# Designing a small binder for a Citrobacter EAL domain

The target is an EAL domain-containing protein from Citrobacter freundii, possibly just one domain of it. Its binding site spans strands, nearby loops and a helical patch.

Target sequence: MITTTRQLPILFSDASELLARFLTCAPVKTLNAAILQRQFQPVYQPIFNSQTGEIAGIEVLARWTHPQYGAIPPDIFIPLAEEHGLIASLTHQLIQQVIADLQSRLPLFPNGLYLNLNLSPENCLDPRFVVVY

The starting binder, 71 residues long: MDEYLEVLRKNGINLSPEEQKVLFKFVEAEEKNALTAEELAIFVEIMKKYGGKKFKKTLKELFEVYKKRKQ

Co-folded model of the target and the binder:
């Protein structure tokens, strides 16, 4: 593979540099403002019953795209939110969006489908919410 | 002939181009098997059309194709 040194488009910086700026420029204040401004979006991971192969649950994950810093990884912002007591606020904002997304689609899903929205750092890396019976 | 399409044909699964796009994107999303609400709906509709067992088998085979391409 040929690795070429390219000028990045003038409109954005290296992702590592943007993340470093986020971390050094009052990241907690930035995080709190982002919650108030609804900069977080839910994304959905299907969870399957291992015996039937049918969907049994949905795990809701948080994604953050900041207007200036771009995508900020959950591995960075979830622990920060937990350390500073912002998980409840973030969860409440996401629940509103999840309800809107799923309300019109409820008939598509089987009875007994579970929905898991737990934004602890443990949940971000721990698949324990995939257990289905 | 795309190897993904051969997996679908072998398993008796016939998908529209839009359905193929969602399914193959899910397979190729590696650690981020996460979908928008619209993508999730399409994904579940495919599963319901063909049944969970056939769908699961097909997904496993698609992931195996993807893994080989990544070597």
């Amino acid at each position: 593979m040929i690795t070429t040194t390219r000028q990045l488009p003038i409109l954005f910086s290296d992702a590592s540099e943007l993340l470093a700026r986020f971390l050094t420029c009052a990241p907690v204040k930035t995080l709190n403002a982002a919650i108030l401004q609804r900069q977080f979006q839910p994304v959905y991971q299907p969870i399957f019953n291992s015996q039937t192969g049918e969907i049994a649950g949905i795990e809701v994950l948080a994604r953050w795209t900041h207007p200036q810093y771009g995508a900020i990884p959950p591995d960075i912002f979830i622990p920060l939110a937990e350390e500073h007591g912002l998980i409840a606020s973030l969860t409440h904002q996401l629940i509103q969006q999840v309800i809107a997304d799923l309300q019109s689609r409820l008939p598509l899903f089987p009875n007994g489908l579970y929905l898991n929205l737990n934004l602890s750092p443990e949940n971000c890396l721990d698949p324990r919410f995939v257990v289905v019976y | 002939m795309d190897e993904y399409l051969e997996v679908l044909r072998k398993n008796g699964i016939n998908l529209s181009p839009e359905e193929q796009k969602v399914l193959f994107k899910f397979v190729e999303a590696e650690e981020k098997n996460a979908l928008t609400a619209e993508e999730l709906a399409i994904f579940v509709e495919i599963m319901k059309k063909y049944g969970g067992k056939k769908f699961k088998k097909t997904l496993k085979e698609l992931f195996e194709v993807y893994k080989k391409r990544k070597q």

Nothing here is measured in a lab; every structure and every effect on binding is a computed prediction. Each round alters the incumbent, the best design so far.

## The target's loops, strands and helical patch

Would you regret ordering arginine in place of binder Lys53, whose backbone hydrogen-bonds to that of target Thr52? Not really; predicted binding is unchanged, and the starting design stays. The bond survives, as one between backbones can.

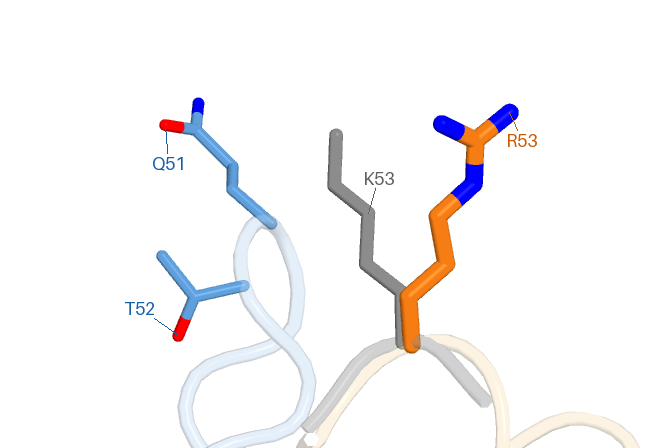
Arginine in place of binder Lys53 near target Gln51 and Thr52, with the old side chain gray, the new one orange and target residues blue. Dashes in these pictures mark polar contacts in a single prediction; the text goes by what most predictions agree on, which may be fewer bonds.

Is leucine in place of binder Ala41, which grazes target Arg105 and Leu108, an upgrade? No, it is a predicted downgrade. Leucine rests against target Arg105 and Phe109, and binder Ala37 gains target Tyr44, so the contacts leave the loss unexplained.

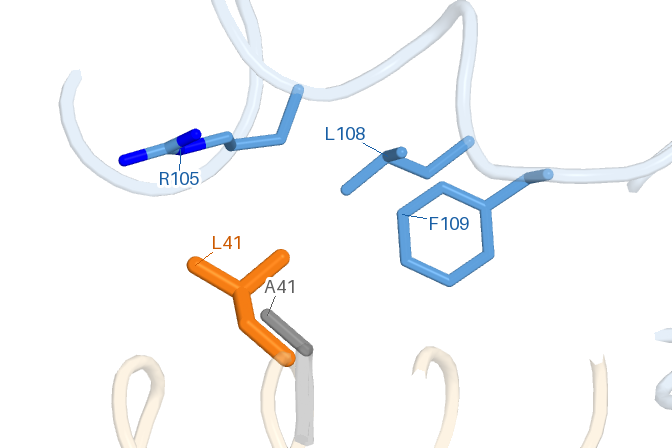
Leucine in place of binder Ala41, beside target Arg105, Leu108 and Phe109.

Binder Leu40 nestles among target Tyr44, Pro46, Ile58 and Phe109, while binder Gly52 skims target residues 52 to 54. What do tyrosine in place of Leu40 and arginine in place of Gly52 do together? They loosen the modelled interaction. The binder sits differently: tyrosine trades target Pro46 and Phe109 for Leu108, and arginine meets target Pro110. The ring may fit poorly, but either mutation could be responsible.

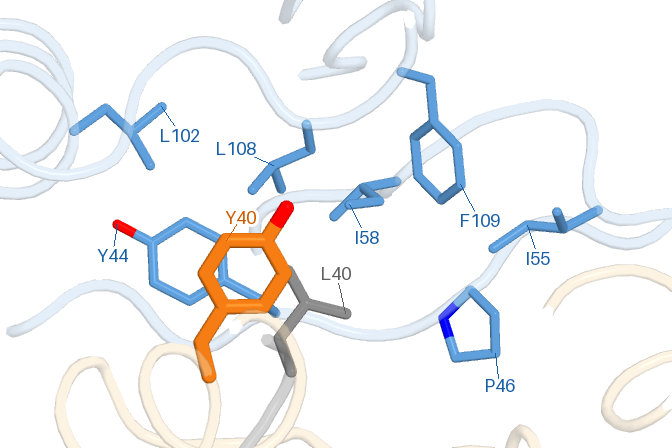
Tyrosine in place of binder Leu40, among target residues including Tyr44, Ile58 and Phe109.

Do glutamine in place of that same Leu40 and isoleucine in place of binder Val44, which contacts target Leu108 and Phe109, make a better binder? No, it is predicted far worse, with no reliable placement on the target. Burying a polar amide among oily residues is a plausible cause, though isoleucine may contribute.

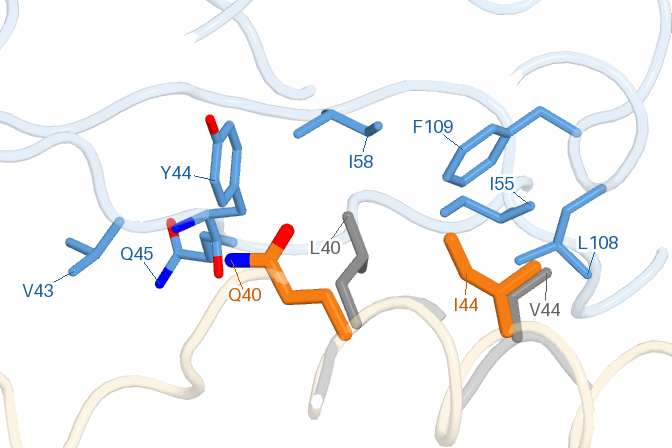
Glutamine in place of binder Leu40 and isoleucine in place of Val44, laid onto the earlier pose near target Tyr44, Ile58, Leu108 and Phe109.

True or false: arginine in place of binder Lys48, which hydrogen-bonds to the backbone of target Leu108, weakens binding? False; predicted binding barely shifts, and the lysine stays. Arginine, another long, positive donor, makes the same bond.

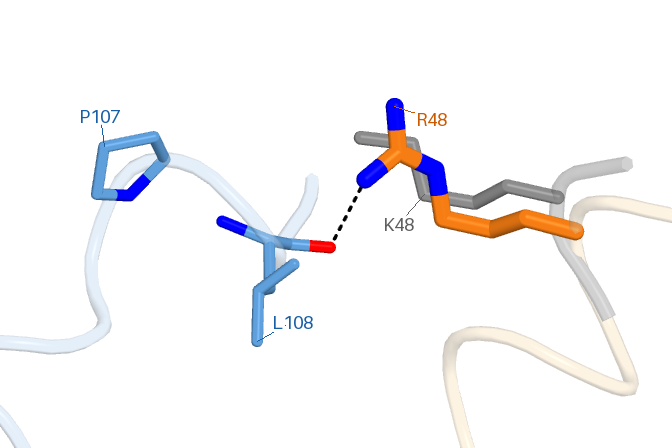
Arginine in place of binder Lys48, beside target Pro107 and Leu108.

Is serine in place of binder Ala37, which leans on target Asp101, a neutral change? Yes, neutral in the prediction, so the incumbent stands. Serine hydrogen-bonds to Asp101, and the binder shifts. Its Phe26 and Ala29 gain contacts while its Leu40 loses target Pro46, Ile58 and Phe109, so gains and losses may cancel.

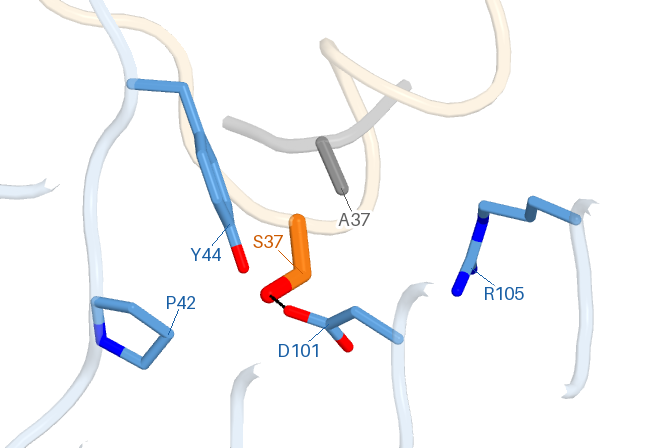
Serine in place of binder Ala37, near target Tyr44, Asp101 and Arg105.

## Around target Phe48 and Gly53

Would you regret ordering phenylalanine in place of binder Leu59, which lies against target Phe48? Probably; predicted binding gets worse. The new ring finds no lasting contact, and binder Lys53 loses its backbone bond, although binder Phe26 reaches Phe48. The rigid ring may not fit where leucine does.

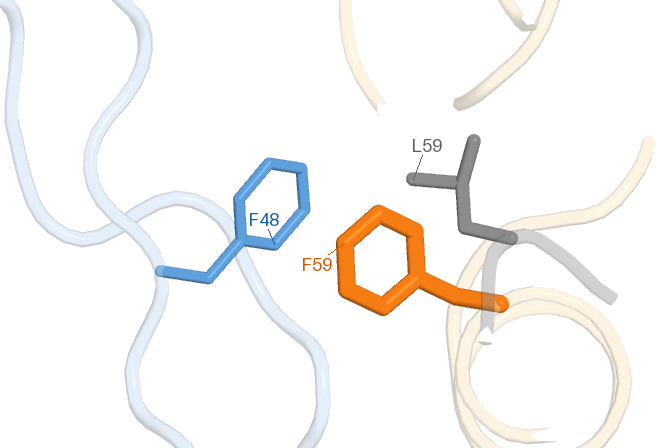
Phenylalanine in place of binder Leu59, beside target Phe48.

Is tryptophan in place of binder Met47, which touches target Phe48, Glu54 and Ile55, an upgrade? No, it is predicted to be a sideways move and is not kept. Tryptophan hydrogen-bonds to the backbone of target Gly53 and swaps Phe48 for Pro110. Losing the backbone bond at binder Lys53 may offset part of the gain.

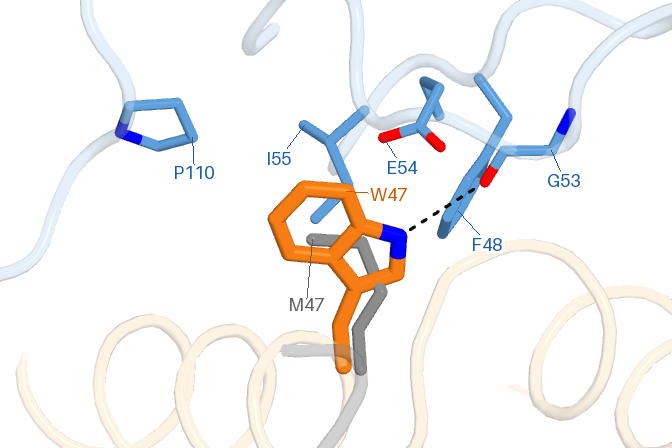
Tryptophan in place of binder Met47, among target Phe48, Gly53, Glu54, Ile55 and Pro110.

What does histidine in place of that same Met47 do to the interaction? It is predicted to tighten it, and this design becomes the incumbent. Histidine keeps target Glu54 and Ile55 and bonds to the Gly53 backbone. Binder Lys48 gains a bond to the backbone of target Pro107, while binder Lys53 again loses its own. Since tryptophan also bonds to Gly53, histidine's advantage may lie in its compact ring.

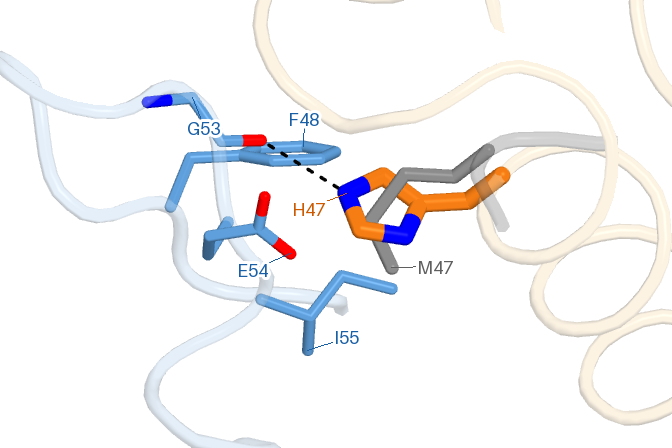
Histidine in place of binder Met47, among target Phe48, Gly53, Glu54 and Ile55.

## The strand at target Tyr44

Binder Ala34 touches target Val43, and binder Leu40 now contacts target Tyr44, Ile58 and Phe109. Do lysine in place of Ala34 and methionine in place of Leu40 make a better binder? No, it is predicted far worse and has no dependable bound arrangement. Lysine might clash with the positive charge of target Arg63, or methionine might lack leucine's branched fit; the pair cannot separate these explanations.

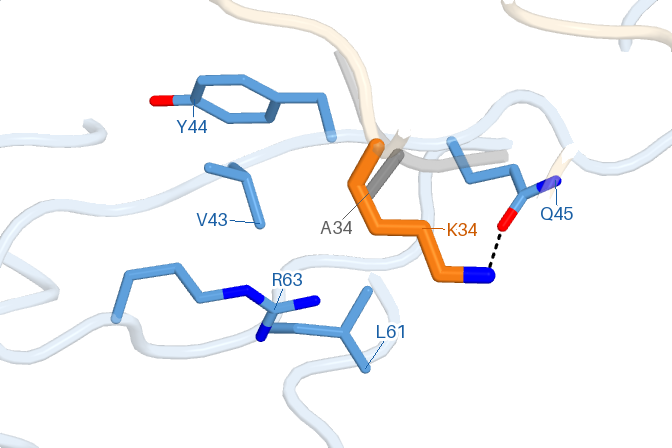
Lysine in place of binder Ala34, near target Val43, Leu61 and Arg63.

Binder Leu35 hydrogen-bonds backbone to backbone with target Tyr44 and covers target Pro46. True or false: lysine in place of Leu35 weakens binding? True, the predicted loss is large. Lysine loses both interactions and merely brushes target Val43, and contacts rearrange as far away as binder Phe55. Leucine's nonpolar packing probably holds this loop in position for the backbone bond.

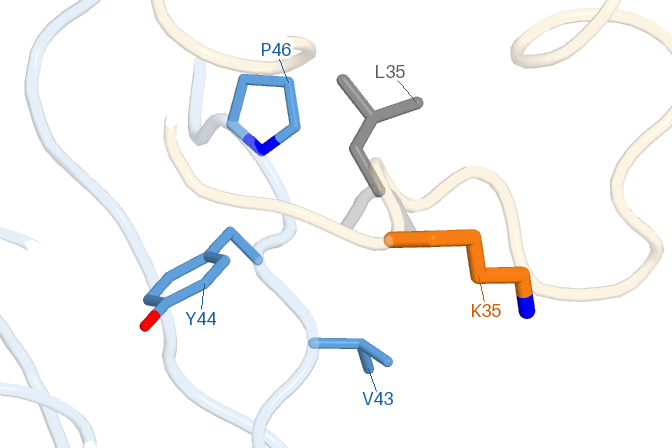
Lysine in place of binder Leu35, beside target Val43, Tyr44 and Pro46.

Is tryptophan in place of binder Leu40, with its contacts to target Tyr44, Ile58 and Phe109, a neutral change? No, it is predicted to be severely detrimental, and no trustworthy complex emerges. This mutation comes alone, so it implicates position 40 directly. The pocket is probably too small for the double ring.

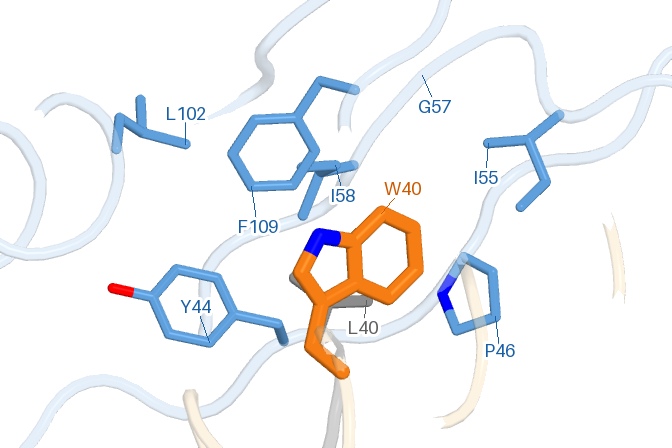
Tryptophan in place of binder Leu40, among target residues including Tyr44, Pro46, Ile58 and Phe109.

## Near target Thr52 and Arg105

Binder Ala41 only grazes target Arg105 and Leu108, and binder Lys53 now just brushes target Thr52. Would you regret ordering glycine in place of Ala41 with leucine in place of Lys53? Not really; predicted binding is unchanged, and neither is kept. Glycine stays marginal, leucine settles against Thr52, and the backbone of binder Ala37 bonds to Arg105. These gains may be minor, or offset by glycine's tendency to destabilize helices.

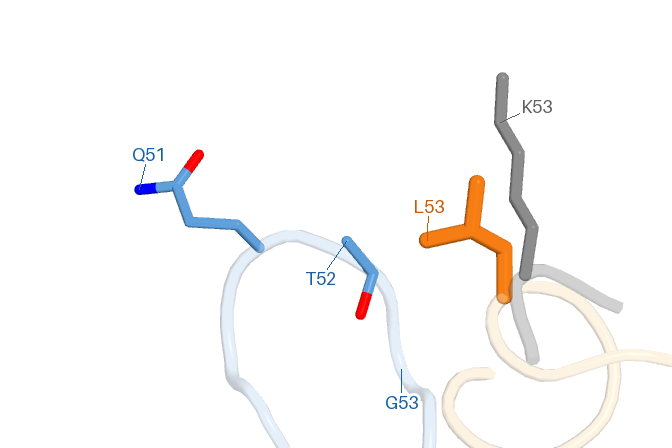
Leucine in place of binder Lys53, beside target Gln51, Thr52 and Gly53.

Binder Lys56 hydrogen-bonds to the backbone of target Ser50 and touches target Gly53. Is tyrosine in place of Lys56 an upgrade? Yes, a predicted upgrade, and it becomes the incumbent. The ring spreads across target Phe48, Ser50, Gly53 and Val132. That broad packing apparently outweighs losing both the hydrogen bond and binder Val44's contact with target Phe109.

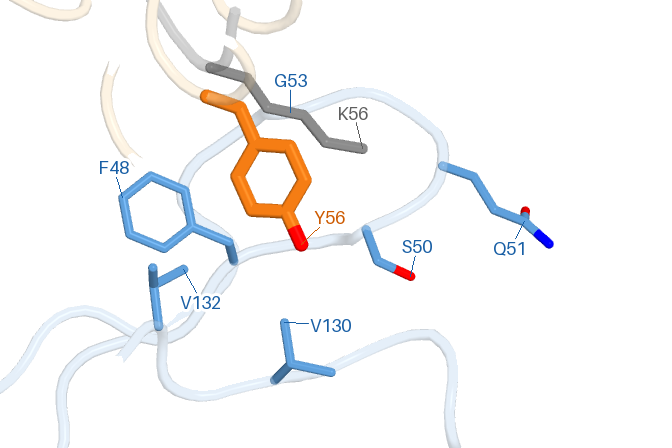
Tyrosine in place of binder Lys56, near target Phe48, Ser50, Gly53 and Val132.

What does histidine in place of binder Lys53, which in this incumbent rests on target Thr52, do to the interaction? Nothing notable; the modelled interaction holds, and lysine stays. Histidine only skims target Thr52 and Gly53, while binder residues 44, 47 and 48 gain contacts. The side chain at 53 seems to matter little.

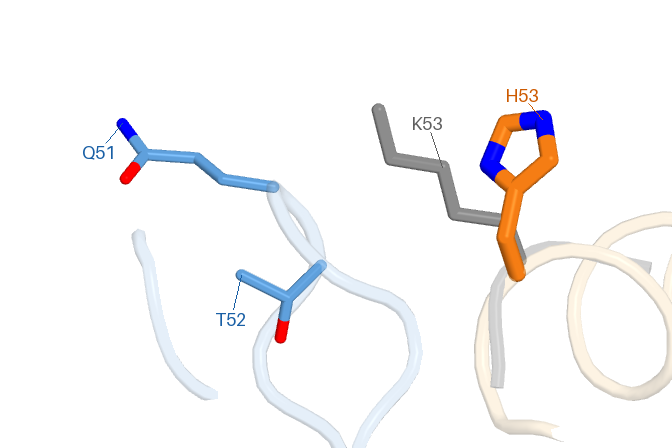
Histidine in place of binder Lys53, beside target Gln51 and Thr52.

Binder Ala41 hardly reaches target Leu108, and binder Gly52 skims target residues 52 to 54. Do isoleucine in place of Ala41 and alanine in place of Gly52 make a better binder? Yes, it is predicted better, and both carry forward. Isoleucine meets target Arg105, Leu108 and Phe109, alanine sits against target Gly53 and Glu54, and binder Val44 regains Phe109. Isoleucine's shape may fit where leucine's does not, or alanine may steady its helix; neither is tested alone.

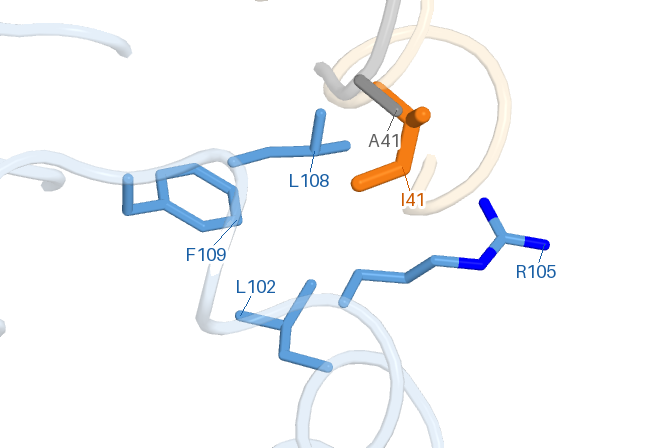
Isoleucine in place of binder Ala41, beside target Leu102, Arg105, Leu108 and Phe109.

## The whole interface

The best design carries Ile41, His47, Ala52 and Tyr56. It is predicted to bind far better than the start, with a confidently modelled interface.

Its sequence: MDEYLEVLRKNGINLSPEEQKVLFKFVEAEEKNALTAEELIIFVEIHKKYGAKKFYKTLKELFEVYKKRKQ

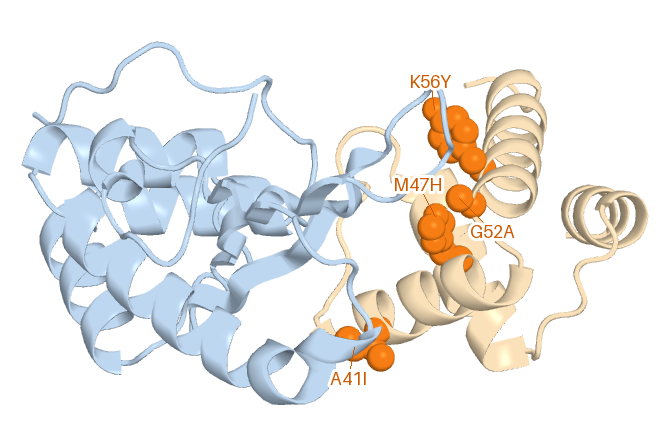
The final complex, with the target pale blue, the binder pale orange and side chains that differ from the start as orange spheres.

The predictions favor a mostly nonpolar, closely fitted interface. Binder Leu35 covers target Pro46 and pairs its backbone with Tyr44, while binder Leu40 fills the pocket lined by Tyr44, Pro46, Ile58, Leu102 and Phe109. Binder Phe43, Phe55 and Leu59 surround target Phe48, and binder Val44 contacts target Leu108 and Phe109.

Around this core, they favor a compact hydrogen-bond donor, histidine, at binder position 47 and a broad tyrosine ring at 56, with isoleucine at 41 and alanine at 52 supported only as a pair. Binder position 53 tolerates varied side chains, 48 accepts arginine, and 37 accepts serine. The predictions argue against lysine at 35, phenylalanine at 59 and leucine alone at 41. They also discourage replacing Leu40: every variant that does so fares worse, though only tryptophan is tested alone.